Mutations in an antibody Fv modelled against a fungal CHY-type domain-containing protein

Target, whose residues carry no prefix: MASQSRSISSPPSPKAQTQSSDPQPTIHGISLTPLTQCAHWHSPLDIIAVKHACCRKFYACISCHNALETDHKPRVWEKKNWEEKAVFCGKCKRIWSVREYVNGENEEDGTPRCGDCGAGWNPGCKKHWGLYFDLEGGL

Starting Fv, with heavy (H:) and light (L:) chains each numbered sequentially: VH: EVQLVQSGAEVKKPGESLKISCKGSGYTFRFSETGWVRQMPGKGLEWMGIIDPLDSETRYSPSFQGQVTISADKSISTAYLQWSSLKASDTAMYYCARLRVNGGQYFILIWGQGTMVTVSS VL: DIQMTQSPSTLSASVGDRVTITCRASQSISDDVAWYQQRPGKAPKLLIYKASTLKSGVPSRFSGSGSGTEFTLTISSLQPDDFATYYCQHFDSSTKQATFGQGTKVEIK

The predicted pose of the binder on its target:
Amino acid sequence: MASQSRSISSPPSPKAQTQSSDPQPTIHGISLTPLTQCAHWHSPLDIIAVKHACCRKFYACISCHNALETDHKPRVWEKKNWEEKAVFCGKCKRIWSVREYVNGENEEDGTPRCGDCGAGWNPGCKKHWGLYFDLEGGL
Amino acid sequence: EVQLVQSGAEVKKPGESLKISCKGSGYTFRFSETGWVRQMPGKGLEWMGIIDPLDSETRYSPSFQGQVTISADKSISTAYLQWSSLKASDTAMYYCARLRVNGGQYFILIWGQGTMVTVSS
Amino acid sequence: DIQMTQSPSTLSASVGDRVTITCRASQSISDDVAWYQQRPGKAPKLLIYKASTLKSGVPSRFSGSGSGTEFTLTISSLQPDDFATYYCQHFDSSTKQATFGQGTKVEIK
Repeated sequence: MASQSRSISSPPSPKAQTQSSDPQPTIHGISLTPLTQCAHWHSPLDIIAVKHACCRKFYACISCHNALETDHKPRVWEKKNWEEKAVFCGKCKRIWSVREYVNGENEEDGTPRCGDCGAGWNPGCKKHWGLYFDLEGGL
Repeated sequence: EVQLVQSGAEVKKPGESLKISCKGSGYTFRFSETGWVRQMPGKGLEWMGIIDPLDSETRYSPSFQGQVTISADKSISTAYLQWSSLKASDTAMYYCARLRVNGGQYFILIWGQGTMVTVSS
Repeated sequence: DIQMTQSPSTLSASVGDRVTITCRASQSISDDVAWYQQRPGKAPKLLIYKASTLKSGVPSRFSGSGSGTEFTLTISSLQPDDFATYYCQHFDSSTKQATFGQGTKVEIK
């Protein structure tokens, strides 16, 4: 397992616990922090990793995937597969389905957050969702 | 602020058509499924059906299949419920609903304020 | 085809009372139950999902429990704003069908 042994202090959360029913995946990437931030991070909230439909491996960002995977064609998660557990919260280590992730905006202010630990996730990631998920279900 | 805002109350006669609307704001509408719930006067809640605005996939309750049409226009973040020919028994409050998925489980996170539809001769 | 049966249909209580509402599923549904509160003339609002998880902003006097076929909603100390109708719900994700209990009206004694 390629992991960084760096502790990053987090604000208190109402539920910071490890998911005992979710096997912990290997997170791939370049210069990873314990929160799965990689060499390409743009925000302290870049703390998720995504399983890629093409290779079924978790990467910290698309740039890490493209730098490390050179032998397959990229594919997005089709809606029929959105129940796949493919989004890893770097804070609490829970794995969310694609559907749960894209559905997961906070009900009070619309910001993306982990539904278990409350950690904020980078809202700018939406600009790149089309690289991971099939968003064209009629557009 | 996340909310669902429904169109205003309607007074109709039997046989007339009607389309009521539900506009989602404060969240990315096309990434959450929208449901419809009927409440007849003095009665409980009845599930009508659901639409995924991303691709317009719909599922109706068996009691409402063929009785109503559920649709959405994701470009304006709006879901619709429509009747081609209203009956007096369609008199009810109609709620739209934003679905949330957590742990593979669906539940209604946010309700619209309701649209009262009155159908009488 | 899952049925949700609530009891009681009506409950009279005073401010400060502990109130318990029961919902039974016709077959095992694990913890796949949500609870809603509907005040008179208002839209319902979510209180609890996954049987026991309190929605953010819901007062801690509300709690939920149960798994399998029997579920409860408890109000530990009833407040004036809690006189309302309460509904349990199961959602079958494979068919996209919700089933509501028939409701429990909590009235002032």

All structures and binding effects described here were predicted by computation, and none was measured.

1. H:F31M + H:Y106Q. In the starting design, the first template, H:Phe31 of CDR-H1 lay against Val102, Trp129 and Leu135, while H:Tyr106 of CDR-H3 hydrogen-bonded to Arg99. Computed binding went up, and this variant became the template. H:Met31 kept the hydrophobic contacts and added Trp82, although H:Gln106 made no lasting contact and Arg99 lost its salt bridges to H:Glu33 and H:Asp52. A flexible methionine may fit this patch better than a rigid ring.

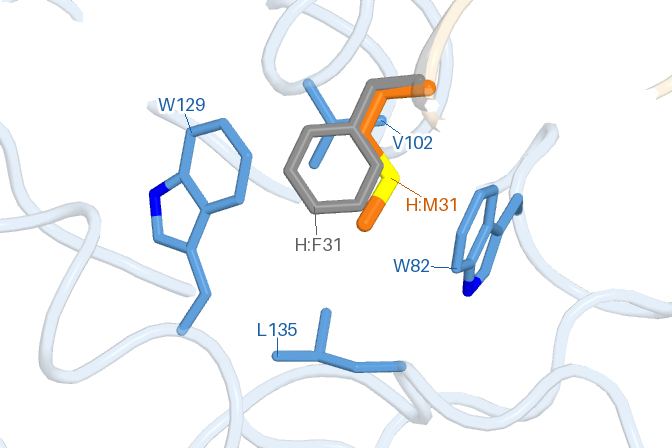
H:F31M beside Trp82, Val102, Trp129 and Leu135, with the old side chain gray, the new one orange and target residues blue. The close-ups each come from a single predicted structure, whose polar contacts are dashed; the description keeps to bonds found in a majority of the models.

2. H:S32D + H:L99K. Both original residues hydrogen-bonded to Asn103, H:Leu99 through its backbone. Predicted binding was greatly reduced, and the model found no reliable arrangement of the complex. Placing charges so close to this neutral amide may have carried a high desolvation cost.

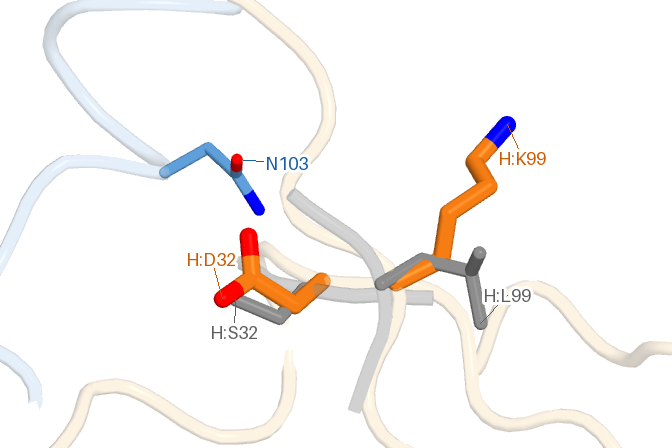
H:S32D + H:L99K near Asn103, overlaid on the template's pose.

3. H:S32H + H:E57W + H:R100N. H:Ser32 bonded to Asn103, and H:Glu57 of CDR-H2 paired with Lys79. H:Arg100 of CDR-H3 rested on Gly104 and hydrogen-bonded to the backbone of Asn103 and Glu105. The combination was expected to hurt badly and yielded no dependable pose. Tryptophan cannot form the salt bridge and asparagine lacks arginine's reach, so several polar links were probably lost together.

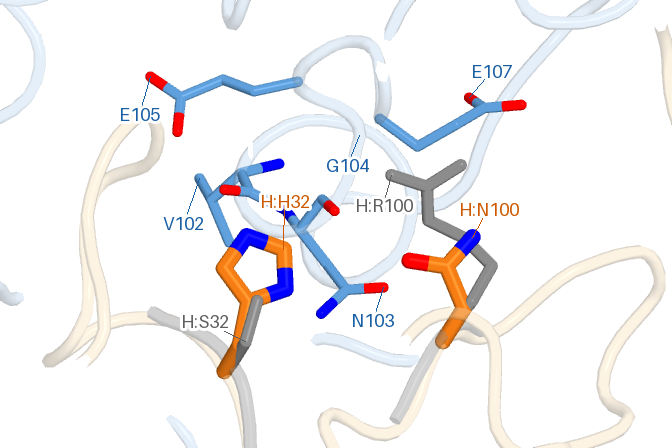
H:R100N and H:S32H near Asn103, Gly104 and Glu105, superimposed on the template's pose.

4. H:V101Y + H:N102M. In CDR-H3, H:Val101 packed against Arg99 and Glu100 and made a backbone hydrogen bond to Asn103, whereas H:Asn102 only grazed Trp96 and Glu100. Predicted binding was essentially unchanged, and the template was retained. H:Tyr101 preserved the valine's contacts and added a hydrogen bond to Glu83, while H:Met102 remained peripheral. The gain may have been offset by the loss of bonds from H:Ser32 and H:Leu99 to Asn103 and from H:Thr28 to Lys126.

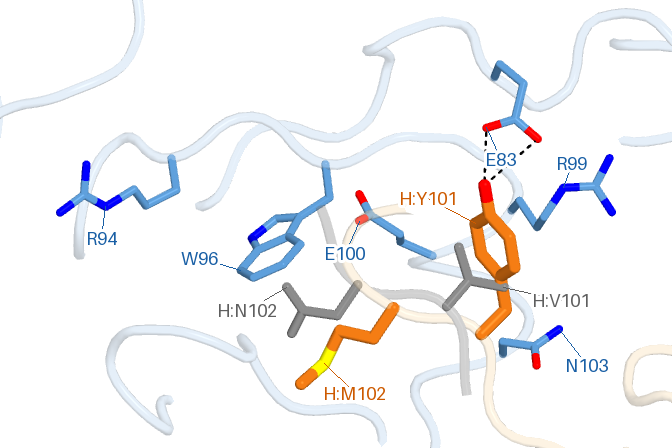
H:V101Y + H:N102M with Glu83, Trp96, Arg99, Glu100 and Asn103.

5. H:Y27F + L:K55D. H:Tyr27 of CDR-H1 lay on Glu105, and L:Lys55 of CDR-L2 on Glu107. Computed binding fell steeply, leaving the placement of the Fv uncertain. An aspartate facing this acidic loop would probably be repelled, although loss of the tyrosine hydroxyl may also have contributed.

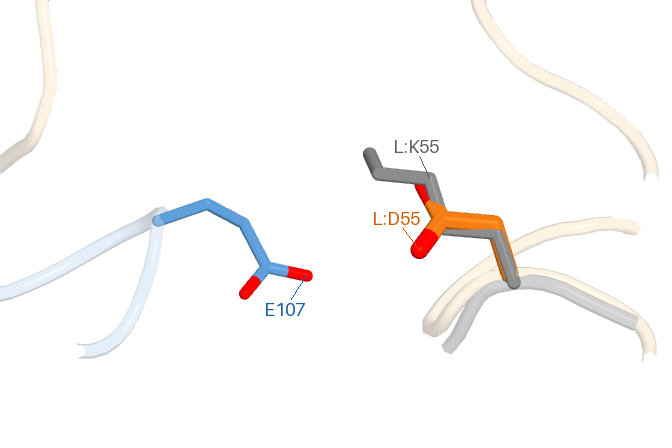
L:K55D next to Glu107, overlaid on the template's pose.

6. H:Y27W + H:I110L. H:Tyr27 contacted Glu105, and H:Ile110, at the end of CDR-H3, contacted Glu107. The pair was predicted to be harmless but offered no advantage, and it was not kept. H:Trp27 still lay on Glu105, suggesting room for a larger ring. H:Leu110 lost steady contact, perhaps balanced by new hydrogen bonds from H:Arg30 to the Leu135 backbone and from the H:Met31 backbone to Asn103.

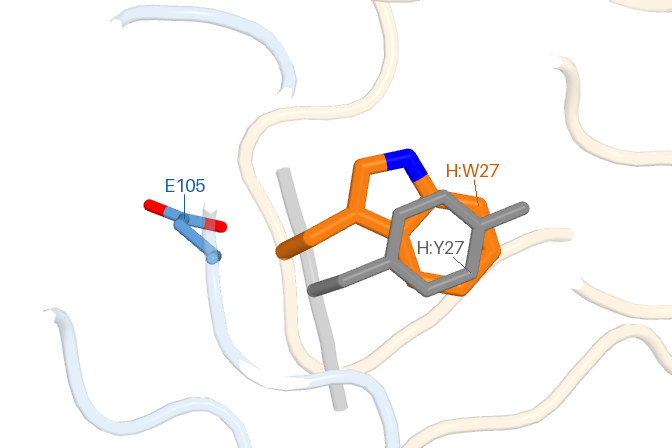
H:Y27W beside Glu105.

7. H:T28G + H:N102I + H:L109G. H:Thr28 of CDR-H1 hydrogen-bonded to Glu105 and Lys126, H:Asn102 brushed Trp96 and Glu100, and H:Leu109 of CDR-H3 packed against Glu107. This variant was predicted to weaken binding. H:Gly28 retained only the backbone bond to Glu105, and H:Ile102 and H:Gly109 hardly reached the target. New salt bridges from H:Arg98 and H:Arg100 to Glu107 apparently did not compensate for the missing side chains.

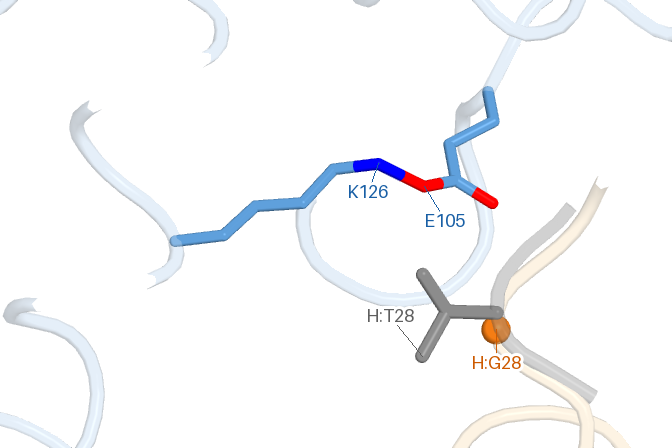
H:T28G with Glu105 and Lys126.

8. H:G26N + H:V101E. H:Gly26 of CDR-H1 skimmed Gly110, and H:Val101 sat against Arg99 and Glu100. The mutations were predicted to be very harmful, and no credible pose emerged. The new carboxylate may have been repelled by Glu100 and nearby Glu83, while replacing glycine could have strained CDR-H1.

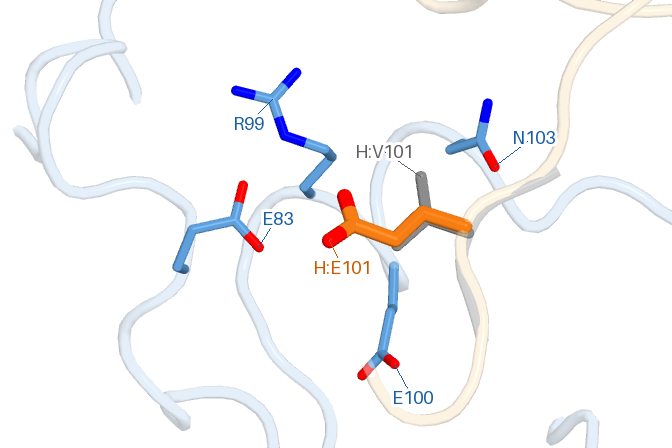
H:V101E near Glu83, Arg99, Glu100 and Asn103, superimposed on the template's pose.

9. H:M31F + H:R100K + H:N102I. H:Met31 occupied the hydrophobic patch around Trp82 and Val102, H:Arg100 held the backbone of Asn103 and Glu105, and H:Asn102 made only glancing contact. Computed binding went down sharply, and the complex could not be modelled with confidence. Phenylalanine had been accommodated in the starting design, which directs suspicion toward the lysine: it keeps the charge but lacks the broad hydrogen-bonding edge of a guanidinium group.

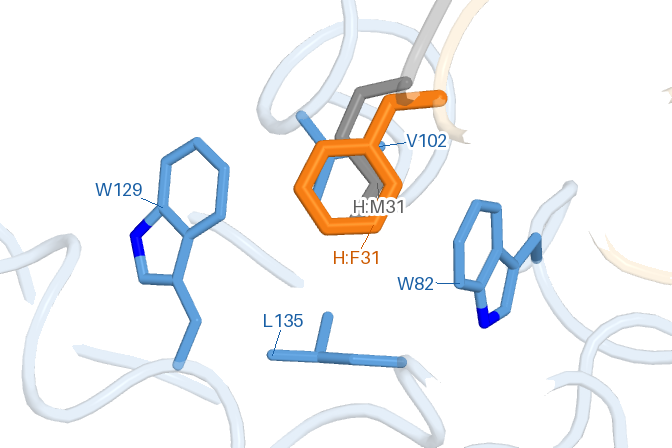
H:M31F with Trp82, Val102, Trp129 and Leu135.

10. H:M31Y + H:L54Y + H:N102F. H:Met31 and H:Leu54 of CDR-H2 both touched Trp82 and Leu135, with the leucine extending to Glu136 and Gly137; H:Asn102 lay at the margin. Predicted binding was much reduced. H:Tyr31 lost Trp82, but H:Tyr54 gained hydrogen bonds to Asp134, and H:Phe102 reached Cys114 and Gly115. Elsewhere, the bonds from H:Thr28 to Lys126 and from H:Arg98 to Glu105 disappeared. The rings may have shifted the Fv, though the contacts do not readily explain so large a decline.

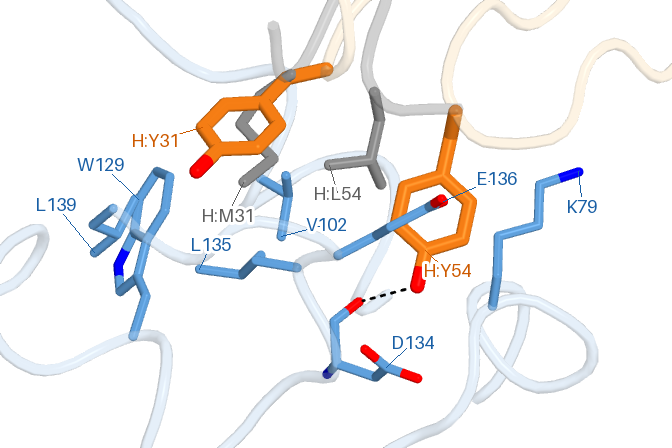
H:L54Y and H:M31Y among Lys79, Val102, Trp129, Asp134, Leu135 and Glu136.

11. H:R100K + H:V101L + H:N102Q. This stretch of CDR-H3 bonded to the target backbone through H:Arg100, packed on Arg99 and Glu100 through H:Val101, and brushed Trp96 through H:Asn102. The variant was expected to hurt binding severely. H:Leu101 kept the valine's contacts and H:Gln102 bonded to the Gly115 backbone, but H:Lys100 merely rested on Gly104. Its failure to bond to Asn103 and Glu105 was the likeliest cause, suggesting that positive charge alone was insufficient.

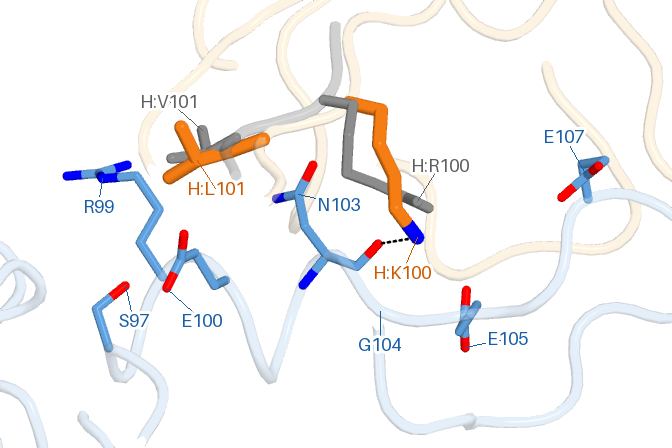
H:R100K and H:V101L with Arg99, Glu100, Asn103, Gly104 and Glu105.

12. H:T28N + H:L109G + L:K55R. H:Thr28 bonded to Glu105 and Lys126, while H:Leu109 and L:Lys55 both touched Glu107. Computed binding went down. L:Arg55 and H:Arg100 formed salt bridges with Glu107, but H:Asn28 lost the threonine's hydrogen bonds and H:Gly109 gave up most of the packing. As in variant 7, extra ion pairs seemed a poor exchange, and the effects at H:28 and H:109 could not be separated.

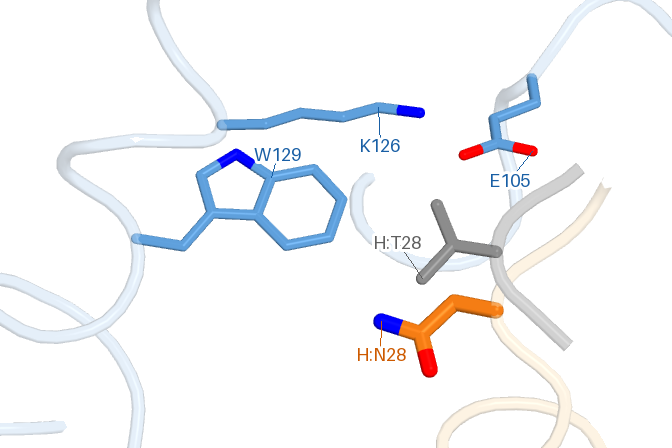
H:T28N near Glu105, Lys126 and Trp129.

13. H:S32T + H:L109I. H:Ser32 hydrogen-bonded to Asn103, and H:Leu109 lay against Glu107. Predicted binding was improved, making this the new template. H:Thr32 only lightly touched Val102 and Asn103, while H:Ile109 maintained the packing. H:Arg100 gained a salt bridge to Glu107 and H:Arg30 bonded to the Leu135 backbone. Asn103 lost its bonds to the backbone of H:Leu99 and H:Val101 but gained one to that of H:Met31. The β-branched residues may have helped indirectly by adjusting the loops.

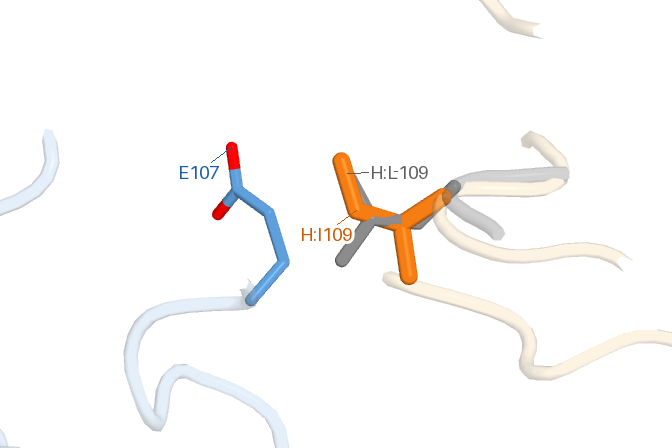
H:L109I beside Glu107.

14. H:R100Y + H:G103A. H:Arg100 now engaged Glu107 as well as the Asn103–Glu105 segment, and the backbone of H:Gly103 in CDR-H3 bonded to Glu100. The pair was predicted to weaken binding greatly and gave no trustworthy pose. Tyrosine could supply neither the charge nor the same hydrogen bonds, which probably mattered more than the alanine's added methyl group.

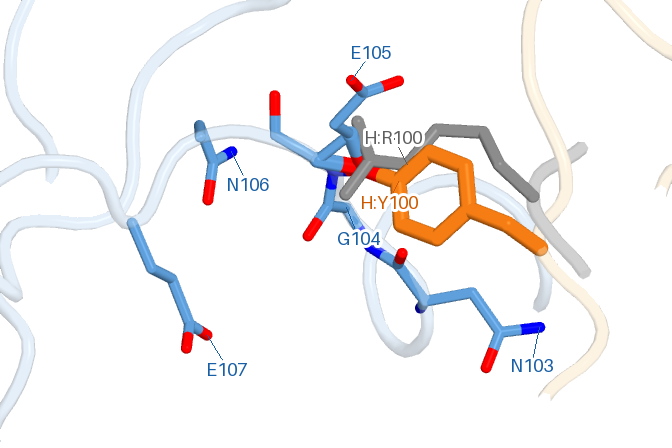
H:R100Y near target residues Asn103 to Glu107, overlaid on the template's pose.

15. H:E33W + H:L54I + H:G103S. H:Glu33 of CDR-H1 had no persistent partner, H:Leu54 contacted Lys79, Trp82 and Leu135 to Gly137, and H:Gly103 bonded to Glu100. These mutations were predicted to be helpful and were carried into the template. H:Trp33 packed against Arg99, H:Ile54 preserved the leucine's contacts, and H:Ser103 added a hydrogen bond to Arg94 while keeping the backbone bond. H:Met31 exchanged Leu135 for Phe133. An indole suits an arginine neighbor through stacking or cation–π attraction, and both it and the new hydroxyl may have contributed.

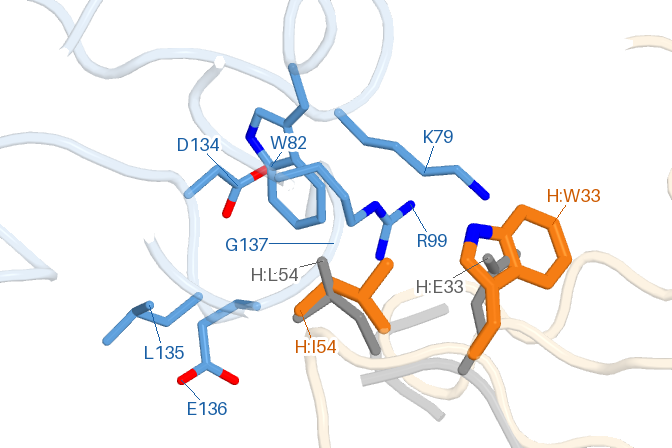
H:L54I and H:E33W with Lys79, Trp82, Arg99 and Leu135 to Gly137.

16. H:R98L + H:R100V + H:N102H. Both CDR-H3 arginines bonded to the Glu105 backbone, H:Arg100 also held Asn103 and Glu107, and H:Asn102 now lay on Trp96. Computed binding dropped drastically, with no well-defined complex. Aliphatic side chains offer neither hydrogen-bond donors nor positive charge, so the grip on the acidic loop was presumably lost.

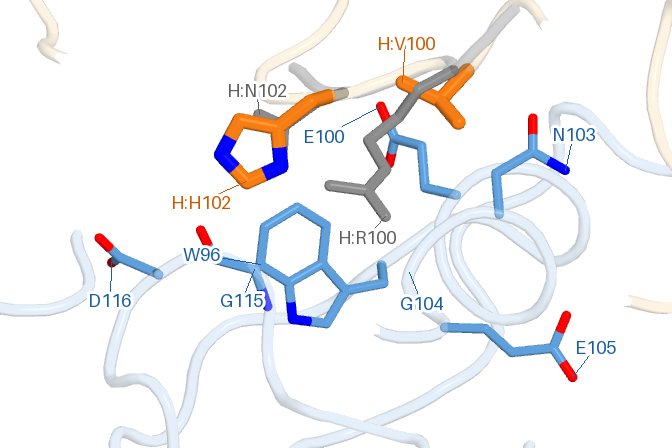
H:R100V and H:N102H near Trp96, Glu100, Asn103 and Glu105, superimposed on the template's pose.

Variant 15 was the best design overall, with a confidently modelled interface and predicted binding far above that of the starting Fv. It carried H:F31M + H:S32T + H:E33W + H:L54I + H:G103S + H:Y106Q + H:L109I.

Final sequence: VH: EVQLVQSGAEVKKPGESLKISCKGSGYTFRMTWTGWVRQMPGKGLEWMGIIDPIDSETRYSPSFQGQVTISADKSISTAYLQWSSLKASDTAMYYCARLRVNSGQQFIIIWGQGTMVTVSS VL: DIQMTQSPSTLSASVGDRVTITCRASQSISDDVAWYQQRPGKAPKLLIYKASTLKSGVPSRFSGSGSGTEFTLTISSLQPDDFATYYCQHFDSSTKQATFGQGTKVEIK

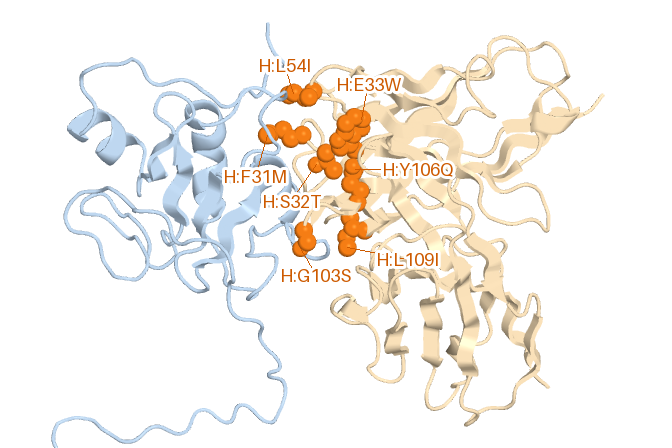
The final complex, with the target pale blue, the Fv pale orange and side chains that differ from the start shown as orange spheres.

Because mutations were always combined, preferences at single positions remain inferences. The predictions most consistently favored arginine at H:100, bonding to the backbone of Asn103 and Glu105 and pairing with Glu107; every variant that replaced it, even with lysine, fared much worse. Around the same acidic loop, they favored threonine at H:28, a branched aliphatic residue at H:109 and positive charge at H:98 and L:55. The hydrophobic surface around Trp82, Val102 and Leu135 was best served by methionine at H:31 and isoleucine or leucine at H:54, while H:Asp52, H:Asp55 and H:Glu57 complemented Lys79. Small hydroxyl side chains suited H:32, which bonded to Asn103 in the final model, and H:103, facing Arg94. Tryptophan at H:33 and valine at H:101 provided packing against Arg99. The predictions argued against acidic residues at H:101 or L:55, charge or bulk at H:32, aromatic rings at H:31 and H:54, and glycine at H:28 or H:109.